Scientist: The target is nucleoside 2-deoxyribosyltransferase from a Candidatus Dojkabacteria bacterium.

Target sequence: MKIFVLYNNDYSEKDYASFSKGIDNLKRLGHNVKSDLDFRSSVKKGDEKSFIKYQTKVEKAMRDTDIVVVDVTNADAKVGFDIAYAISEKKIVLAMYEGDTTKIDTLPLQGSKARNLNLISYTDSSIVETLKDAVDEAKGKLDTKFILIISPEIDRYLDWASATKRMHKAQIVRNSIESVIKKDREYKNFLNG

Starting binder: MSHEELRRILYRISEKLEEAMDRIRSSGDPRRRRLRRRIREFAFDFGRALFMMFDFRRRRRRR

Structure prediction before any mutation:
């Protein structure tokens, strides 16, 4: 999956020691993990224009991802802005926060009712499993199931293509429909309309 | 208000908040740690609200 990670403007490795273990595990599991840190070399202190260009790139990168992951334990204004942006773009947001009790409410996310926002507590000992499970659950929300009855001709083609191309039959079907979607002007008009 | 103007507001407020946090950062005092946390919580809510208000106005053309 494509995962985009948000960090505070004033990033400190110390503040993310536990969270980083969860992110590292997602990378080891083969997820495509990128972050806003990847764009920060172009930001010059005191240069508003460089920040605007940076922020534009971050927003574009979030549009191109499946899931946004963020530790909100010490989140700053930029993280707050980016979460709201991701929600408005219909991205699944996994807002992780470090807490040891069941009744800690240390996050000022009150009033947010977005269905794509998930607030999830973790501890240093749970972060790896908790974040992995959260991503797996989000993956299920991205996929839709339906049952398709196919003709013998379609079945024969899928058998041949699966063996020849070394792909699962389901992926061959998904790729074919995605290609049709890209070319369907009427559908694009519907989405824009 | 344009999206670019919104990003400028985010930048300017973030700079002021970082300056305030820097004045507090080097302290081990529990009271200063609590103050830093409260400022950060306010900053987070402000950033979120800033975009939500812009987005709300942008999307609302009819009811």
């Amino acid at each position: 999956m494509k995962i985009f990670v948000l960090y505070n403007n004033d990033y400190s490795e110390k503040d993310y020691a536990s969270f980083s273990k969860g992110i590292d595990n997602l990378k080891r599991l083969g997820h495509n993990v990128k972050s806003d840190l990847d764009f920060r070399s172009s930001v010059k202190k005191g240069d508003e224009k460089s920040f605007i260009k940076y922020q534009t790139k971050v927003e574009k990168a979030m549009r191109d991802t499946d899931i946004v992951v963020v530790d909100v334990t010490n989140a700053d204004a930029k993280v707050g802005f980016d979460i709201a942006y991701a929600i408005s773009e219909k991205k699944i947001v996994l807002a992780m926060y470090e807490g040891d009790t069941t009744k800690i409410d240390t996050l000022p996310l009150q009033g947010s009712k977005a269905r794509n926002l998930n607030l999830i507590s973790y501890t240093d000992s749970s972060i790896v499993e908790t974040l992995k499970d959260a991503v797996d659950e989000a993956k299920g929300k991205l996929d839709t199931k339906f049952i398709l009855i196919i003709s013998p001709e379609i079945d024969r083609y899928l058998d041949w293509a699966s063996a020849t191309k070394r792909m699962h039959k389901a992926q061959i079907v998904r790729n074919s429909i995605e290609s049709v979607i890209k070319k369907d002007r009427e559908y694009k008009n519907f989405l824009n309309g | 208000m344009s999206h670019e103007e919104l990003r400028r507001i985010l930048y300017r407020i973030s700079e002021k908040l970082e300056e305030a946090m820097d004045r507090i950062r080097s302290s081990g005092d529990p009271r200063r740690r609590r103050l830093r946390r409260r400022i950060r919580e306010f900053a987070f809510d402000f950033g979120r609200a800033l975009f939500m208000m812009f987005d709300f106005r942008r999307r609302r053309r009819r009811r």

All structures and outcomes here are computed predictions, untested by experiment.

In which direction does F51Q, in the binder's second helix, move predicted binding?

Colleague: Sharply downward in the model. The binder's Phe51 rests against the target's Phe81, Ala84, Tyr85 and Ser88, but with glutamine there is no reliable pose. A polar amide probably suits this largely hydrophobic patch poorly. The starting design remains the incumbent.

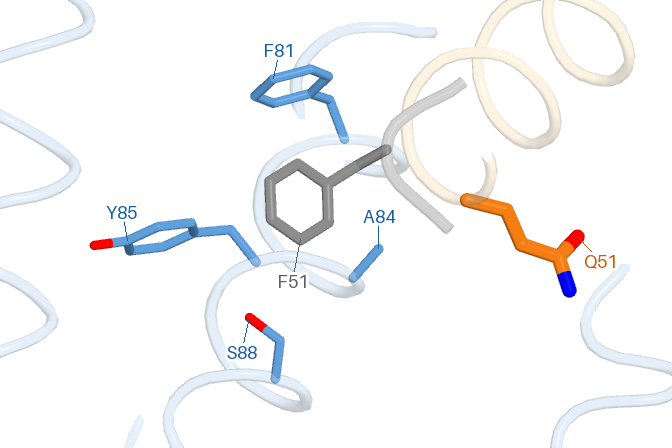
F51Q overlaid on the earlier pose near target Phe81, Ala84, Tyr85 and Ser88, with the old side chain gray, the new orange and target residues blue. Only one of the repeated predictions is pictured each time, with dashes for its possible hydrogen bonds; a bond that most other predictions lack is treated as absent in the text.

Scientist: Can R48N, on the same helix, out-bind the incumbent?

Colleague: No, the predictions roughly tie, so arginine stays. It touches the target's Gly80 and Leu109, whereas asparagine touches Gly80 and Pro108 and hydrogen-bonds to the Gly80 backbone. The positive charge seems dispensable.

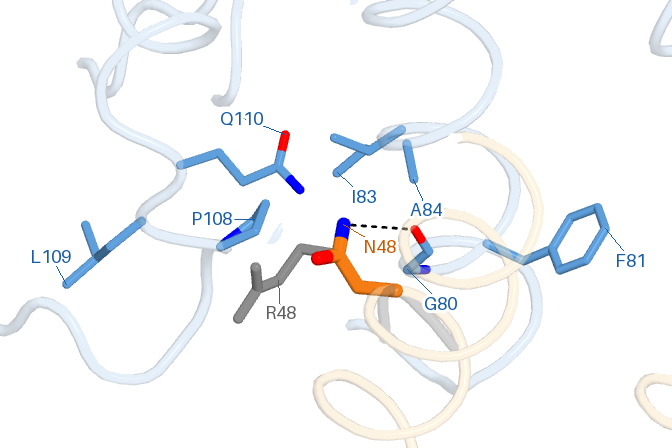
R48N beside target Gly80, Pro108 and Leu109.

Scientist: Is the neighboring G47N mutant a weaker or stronger partner?

Colleague: Much weaker, the model suggests. Glycine only grazes the target's Ala77, Gly80 and Phe81, and the asparagine mutant finds no dependable placement. Its amide may fit badly so close to the target's helix.

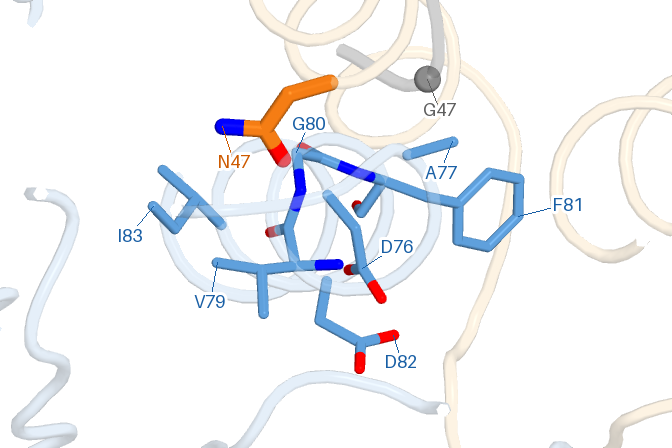
G47N overlaid on the earlier pose near target Ala77, Gly80 and Phe81.

Scientist: Does predicted binding rise after R12E, in the first helix, together with F51M?

Colleague: No, it is predicted to fall. Arg12's salt bridge with the target's Glu48 gives way to neighboring negative charges. Methionine still reaches the target's Phe81, Ala84 and Tyr85, but loses Ser88. Either repulsion or the missing ring could be responsible, and neither mutation is kept.

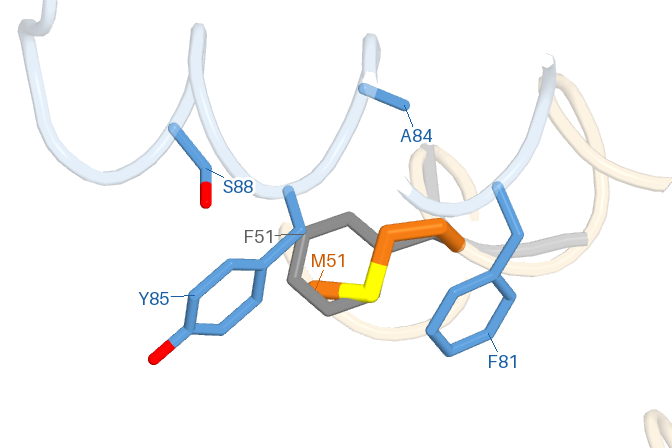
F51M against target Phe81, Ala84, Tyr85 and Ser88.

Scientist: If R40V and M52L, both in the second helix, were the only differences, would binding remain the same?

Colleague: Yes, about the same computationally. Valine keeps arginine's contacts with the target's Ala75 and Asp76 but loses Asn74. Met52 only brushes the target's Ala84, and leucine has no lasting contact. The pose shifts, with the binder's His3 and Leu6 losing their partners while its Ile13 meets target Phe81. The incumbent stands.

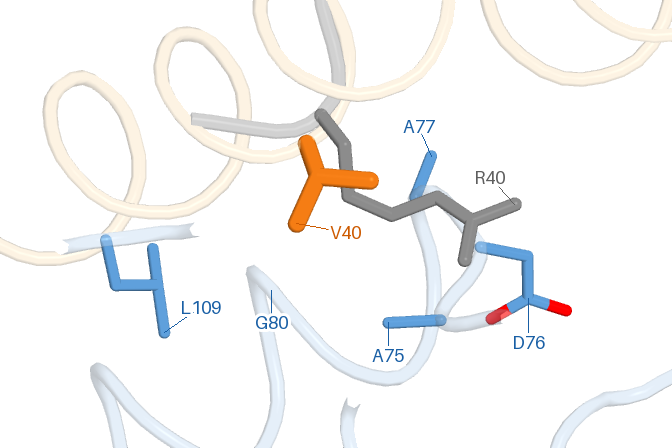
R40V near target Ala75 and Asp76, with the old binder overlaid on the new pose.

Scientist: Does L17Q in the first helix, combined with G47T, raise, lower or preserve binding?

Colleague: It raises predicted binding, and this mutant becomes the incumbent. Leucine hardly reaches the target's Ala77, whereas glutamine hydrogen-bonds to that residue's backbone and to Asp76. Threonine adds packing and backbone hydrogen bonds with the target's Ala77 and Phe81. Its compact shape and hydroxyl may fit where asparagine does not, though the credit cannot be divided between the mutations. The gain comes despite losing binder Arg12's salt bridge.

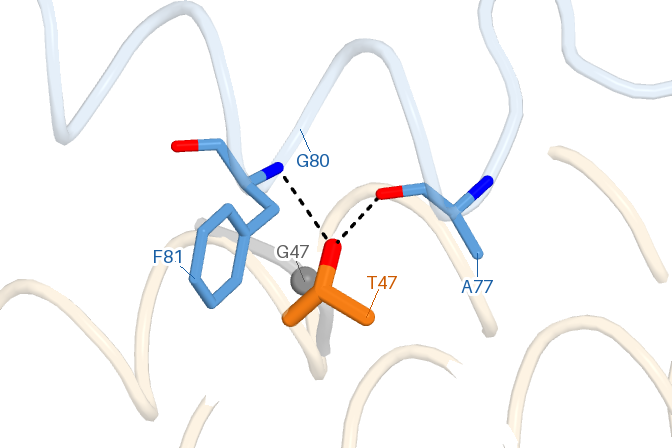
G47T beside target Ala77, Gly80 and Phe81.

Scientist: Which way does binding go with L10E and Y11W, in the first helix?

Colleague: It is predicted to deteriorate severely, with no credible pose. Leu10 sits against the target's Phe51, Gln55, Lys78 and Phe81. Tyr11 lies along the target's Asp47, Glu48 and Phe51, hydrogen-bonding to the Gly46 backbone. Burying a charge among aromatic rings is probably costly, and tryptophan is bulkier and lacks tyrosine's hydroxyl, but either could be to blame.

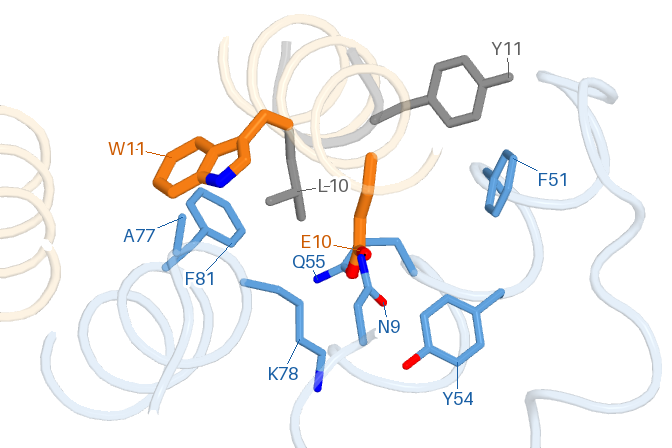
L10E and Y11W near target Phe51, Gln55, Lys78 and Phe81.

Scientist: Can L10F with M52T outdo the incumbent?

Colleague: No, modelled binding is about level, so neither is adopted. Phenylalanine meets the same target residues as leucine, suggesting room for a ring. Threonine, like methionine, only skims the target.

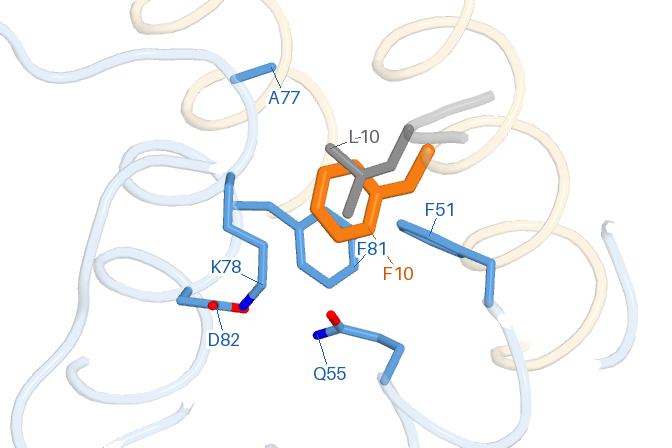
L10F among target Phe51, Gln55, Lys78 and Phe81.

Scientist: Is the mutant with E4I, early in the first helix, and F51Y a weaker or stronger partner?

Colleague: Apparently neither, by prediction, so the incumbent holds. Glutamate and isoleucine alike scarcely touch the target's Ile52. Tyrosine preserves phenylalanine's contacts with the target's Phe81, Ala84 and Tyr85, consistent with that patch favoring an aromatic ring.

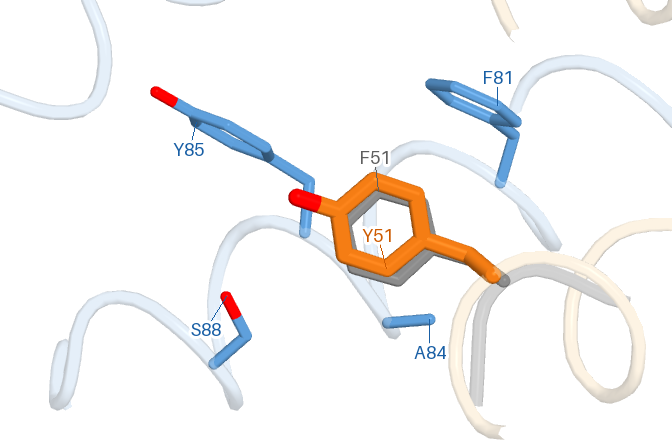
F51Y against target Phe81, Ala84 and Tyr85.

Scientist: Does binding rise after L10Y alone?

Colleague: No, it stays about flat in the model, and leucine remains. Tyrosine also nestles against the target's Phe51, Gln55, Lys78 and Phe81. The binder's Glu18 gains a hydrogen bond to target Asn9, and its Asp22 a salt bridge to target Lys45, without evident benefit.

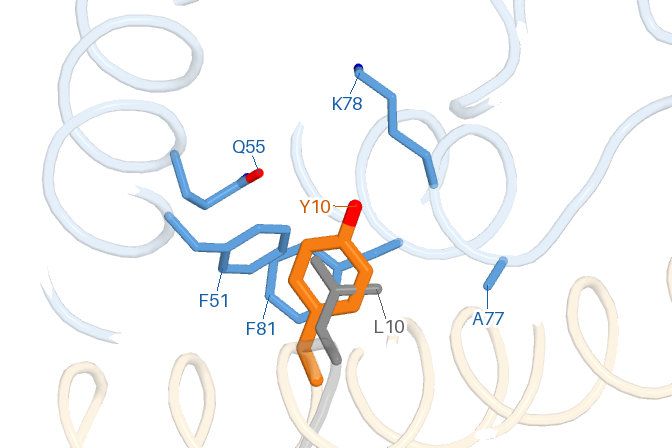
L10Y among target Phe51, Gln55, Lys78 and Phe81.

Scientist: With only Y11L and T47W changed, would binding remain the same?

Colleague: No, it is expected to drop steeply, and no convincing pose emerges. Leucine cannot make tyrosine's hydrogen bond to the target's Gly46 backbone. Tryptophan may be too large for threonine's place against target Ala77 and Phe81. Their effects cannot be separated, and both are discarded.

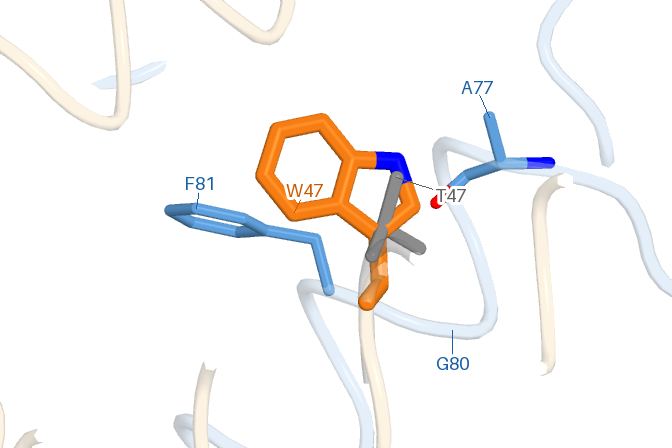
T47W overlaid on the earlier pose near target Ala77, Gly80 and Phe81.

Scientist: Does E18D in the first helix, with R48M, raise, lower or preserve binding?

Colleague: It roughly preserves predicted binding, leaving the incumbent in place. Glu18 lies near the like-charged target Asp10, while the shorter aspartate just brushes target Asn9. Methionine extends arginine's contact with target Gly80 to Ile83, Pro108 and Leu109. However, the pose shifts and binder Gln17 loses its hydrogen bond to target Asp76, so gains and losses may cancel.

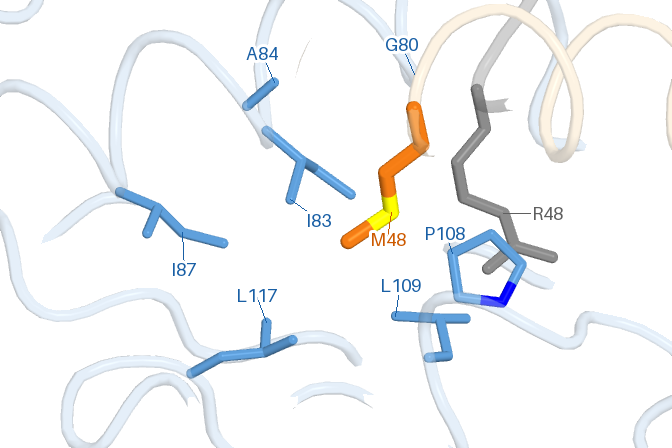
R48M near target Gly80, Ile83, Pro108 and Leu109.

Scientist: In which direction does L6V, in the first helix, take binding?

Colleague: Downward, as computed, so leucine stays. Both side chains touch the target's Phe81, but the binder's His3 loses target Tyr85 and its Gln17 loses the hydrogen bond to target Asp76. Shorter valine may seat the helix less well, although the local contact alone does not explain the drop.

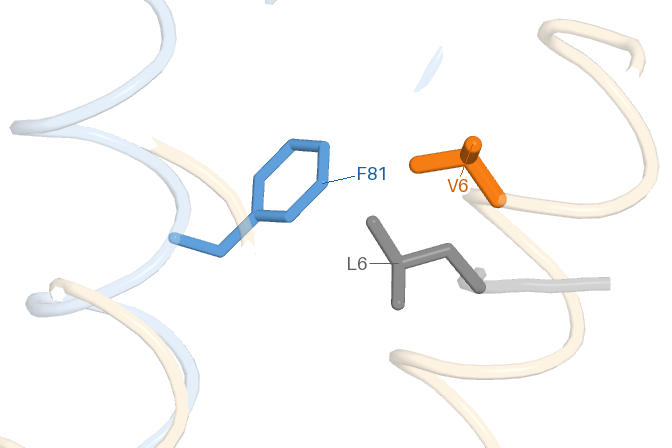
L6V beside target Phe81.

Scientist: Can S14V, further along that helix, out-bind the incumbent?

Colleague: Yes, it is predicted to, and it becomes the new incumbent. Serine makes only glancing contact with the target's Asn9, Phe51 and Ala77, whereas valine presses against Asn9 and Phe51. Its methyl groups plausibly fill a gap beside the aromatic ring. The binder's Glu18 also regains its hydrogen bond to target Asn9.

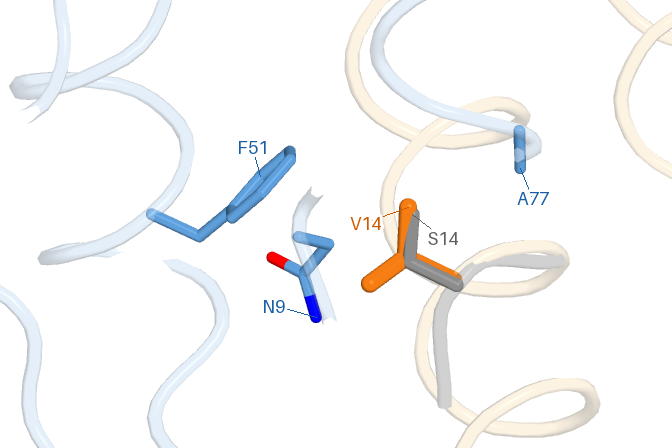
S14V near target Asn9, Phe51 and Ala77.

Scientist: Is the mutant combining L10Y and R48M a weaker or stronger partner?

Colleague: Neither, it appears from the prediction, so both are left out. Tyrosine adds target Lys78 to leucine's contacts, and methionine trades target Leu109 for Ile83 while keeping Gly80. Meanwhile the binder's Leu6 loses target Phe81 and its Val14 loses target Asn9, perhaps offsetting the additions.

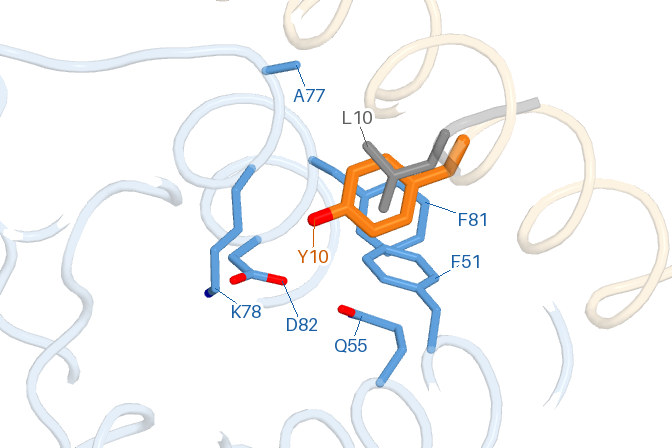
L10Y among target Phe51, Gln55, Lys78 and Phe81.

Scientist: Which design is best overall?

Colleague: The one carrying S14V, L17Q and G47T. Its modelled interface is confident, and it is predicted to bind far better than the start.

Final binder: MSHEELRRILYRIVEKQEEAMDRIRSSGDPRRRRLRRRIREFAFDFTRALFMMFDFRRRRRRR

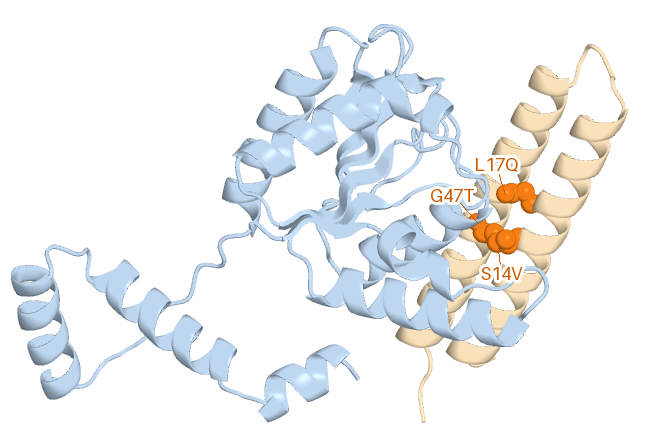
The final complex, with the target pale blue, the binder pale orange and side chains differing from the start as orange spheres.

Scientist: What does this target want from a binder?

Colleague: The predictions favor hydrophobic cover for the target's Phe51 and Phe81. On the binder, that means leucine rather than valine at 6, leucine or an aromatic at 10, valine at 14, and phenylalanine or tyrosine at 51. The binder's Phe44, never varied, covers target Val79, Ile83 and Leu109, and its His3 and Arg7 engage target Glu59.

They also favor well-placed hydrogen bonds, from binder Tyr11 to the target's Gly46 backbone and from the jointly introduced Gln17 and Thr47 around target Asp76, Ala77 and Phe81. Binder positions 4, 18, 40, 48 and 52 appear tolerant, and extra contacts alone guarantee nothing.

The clearest things to avoid are glutamine at binder position 51 and asparagine at 47. Glutamate at 10 or 12, tryptophan at 47, methionine at 51 and replacements for Tyr11 are suspect too, though each appears only in a pair predicted to weaken binding.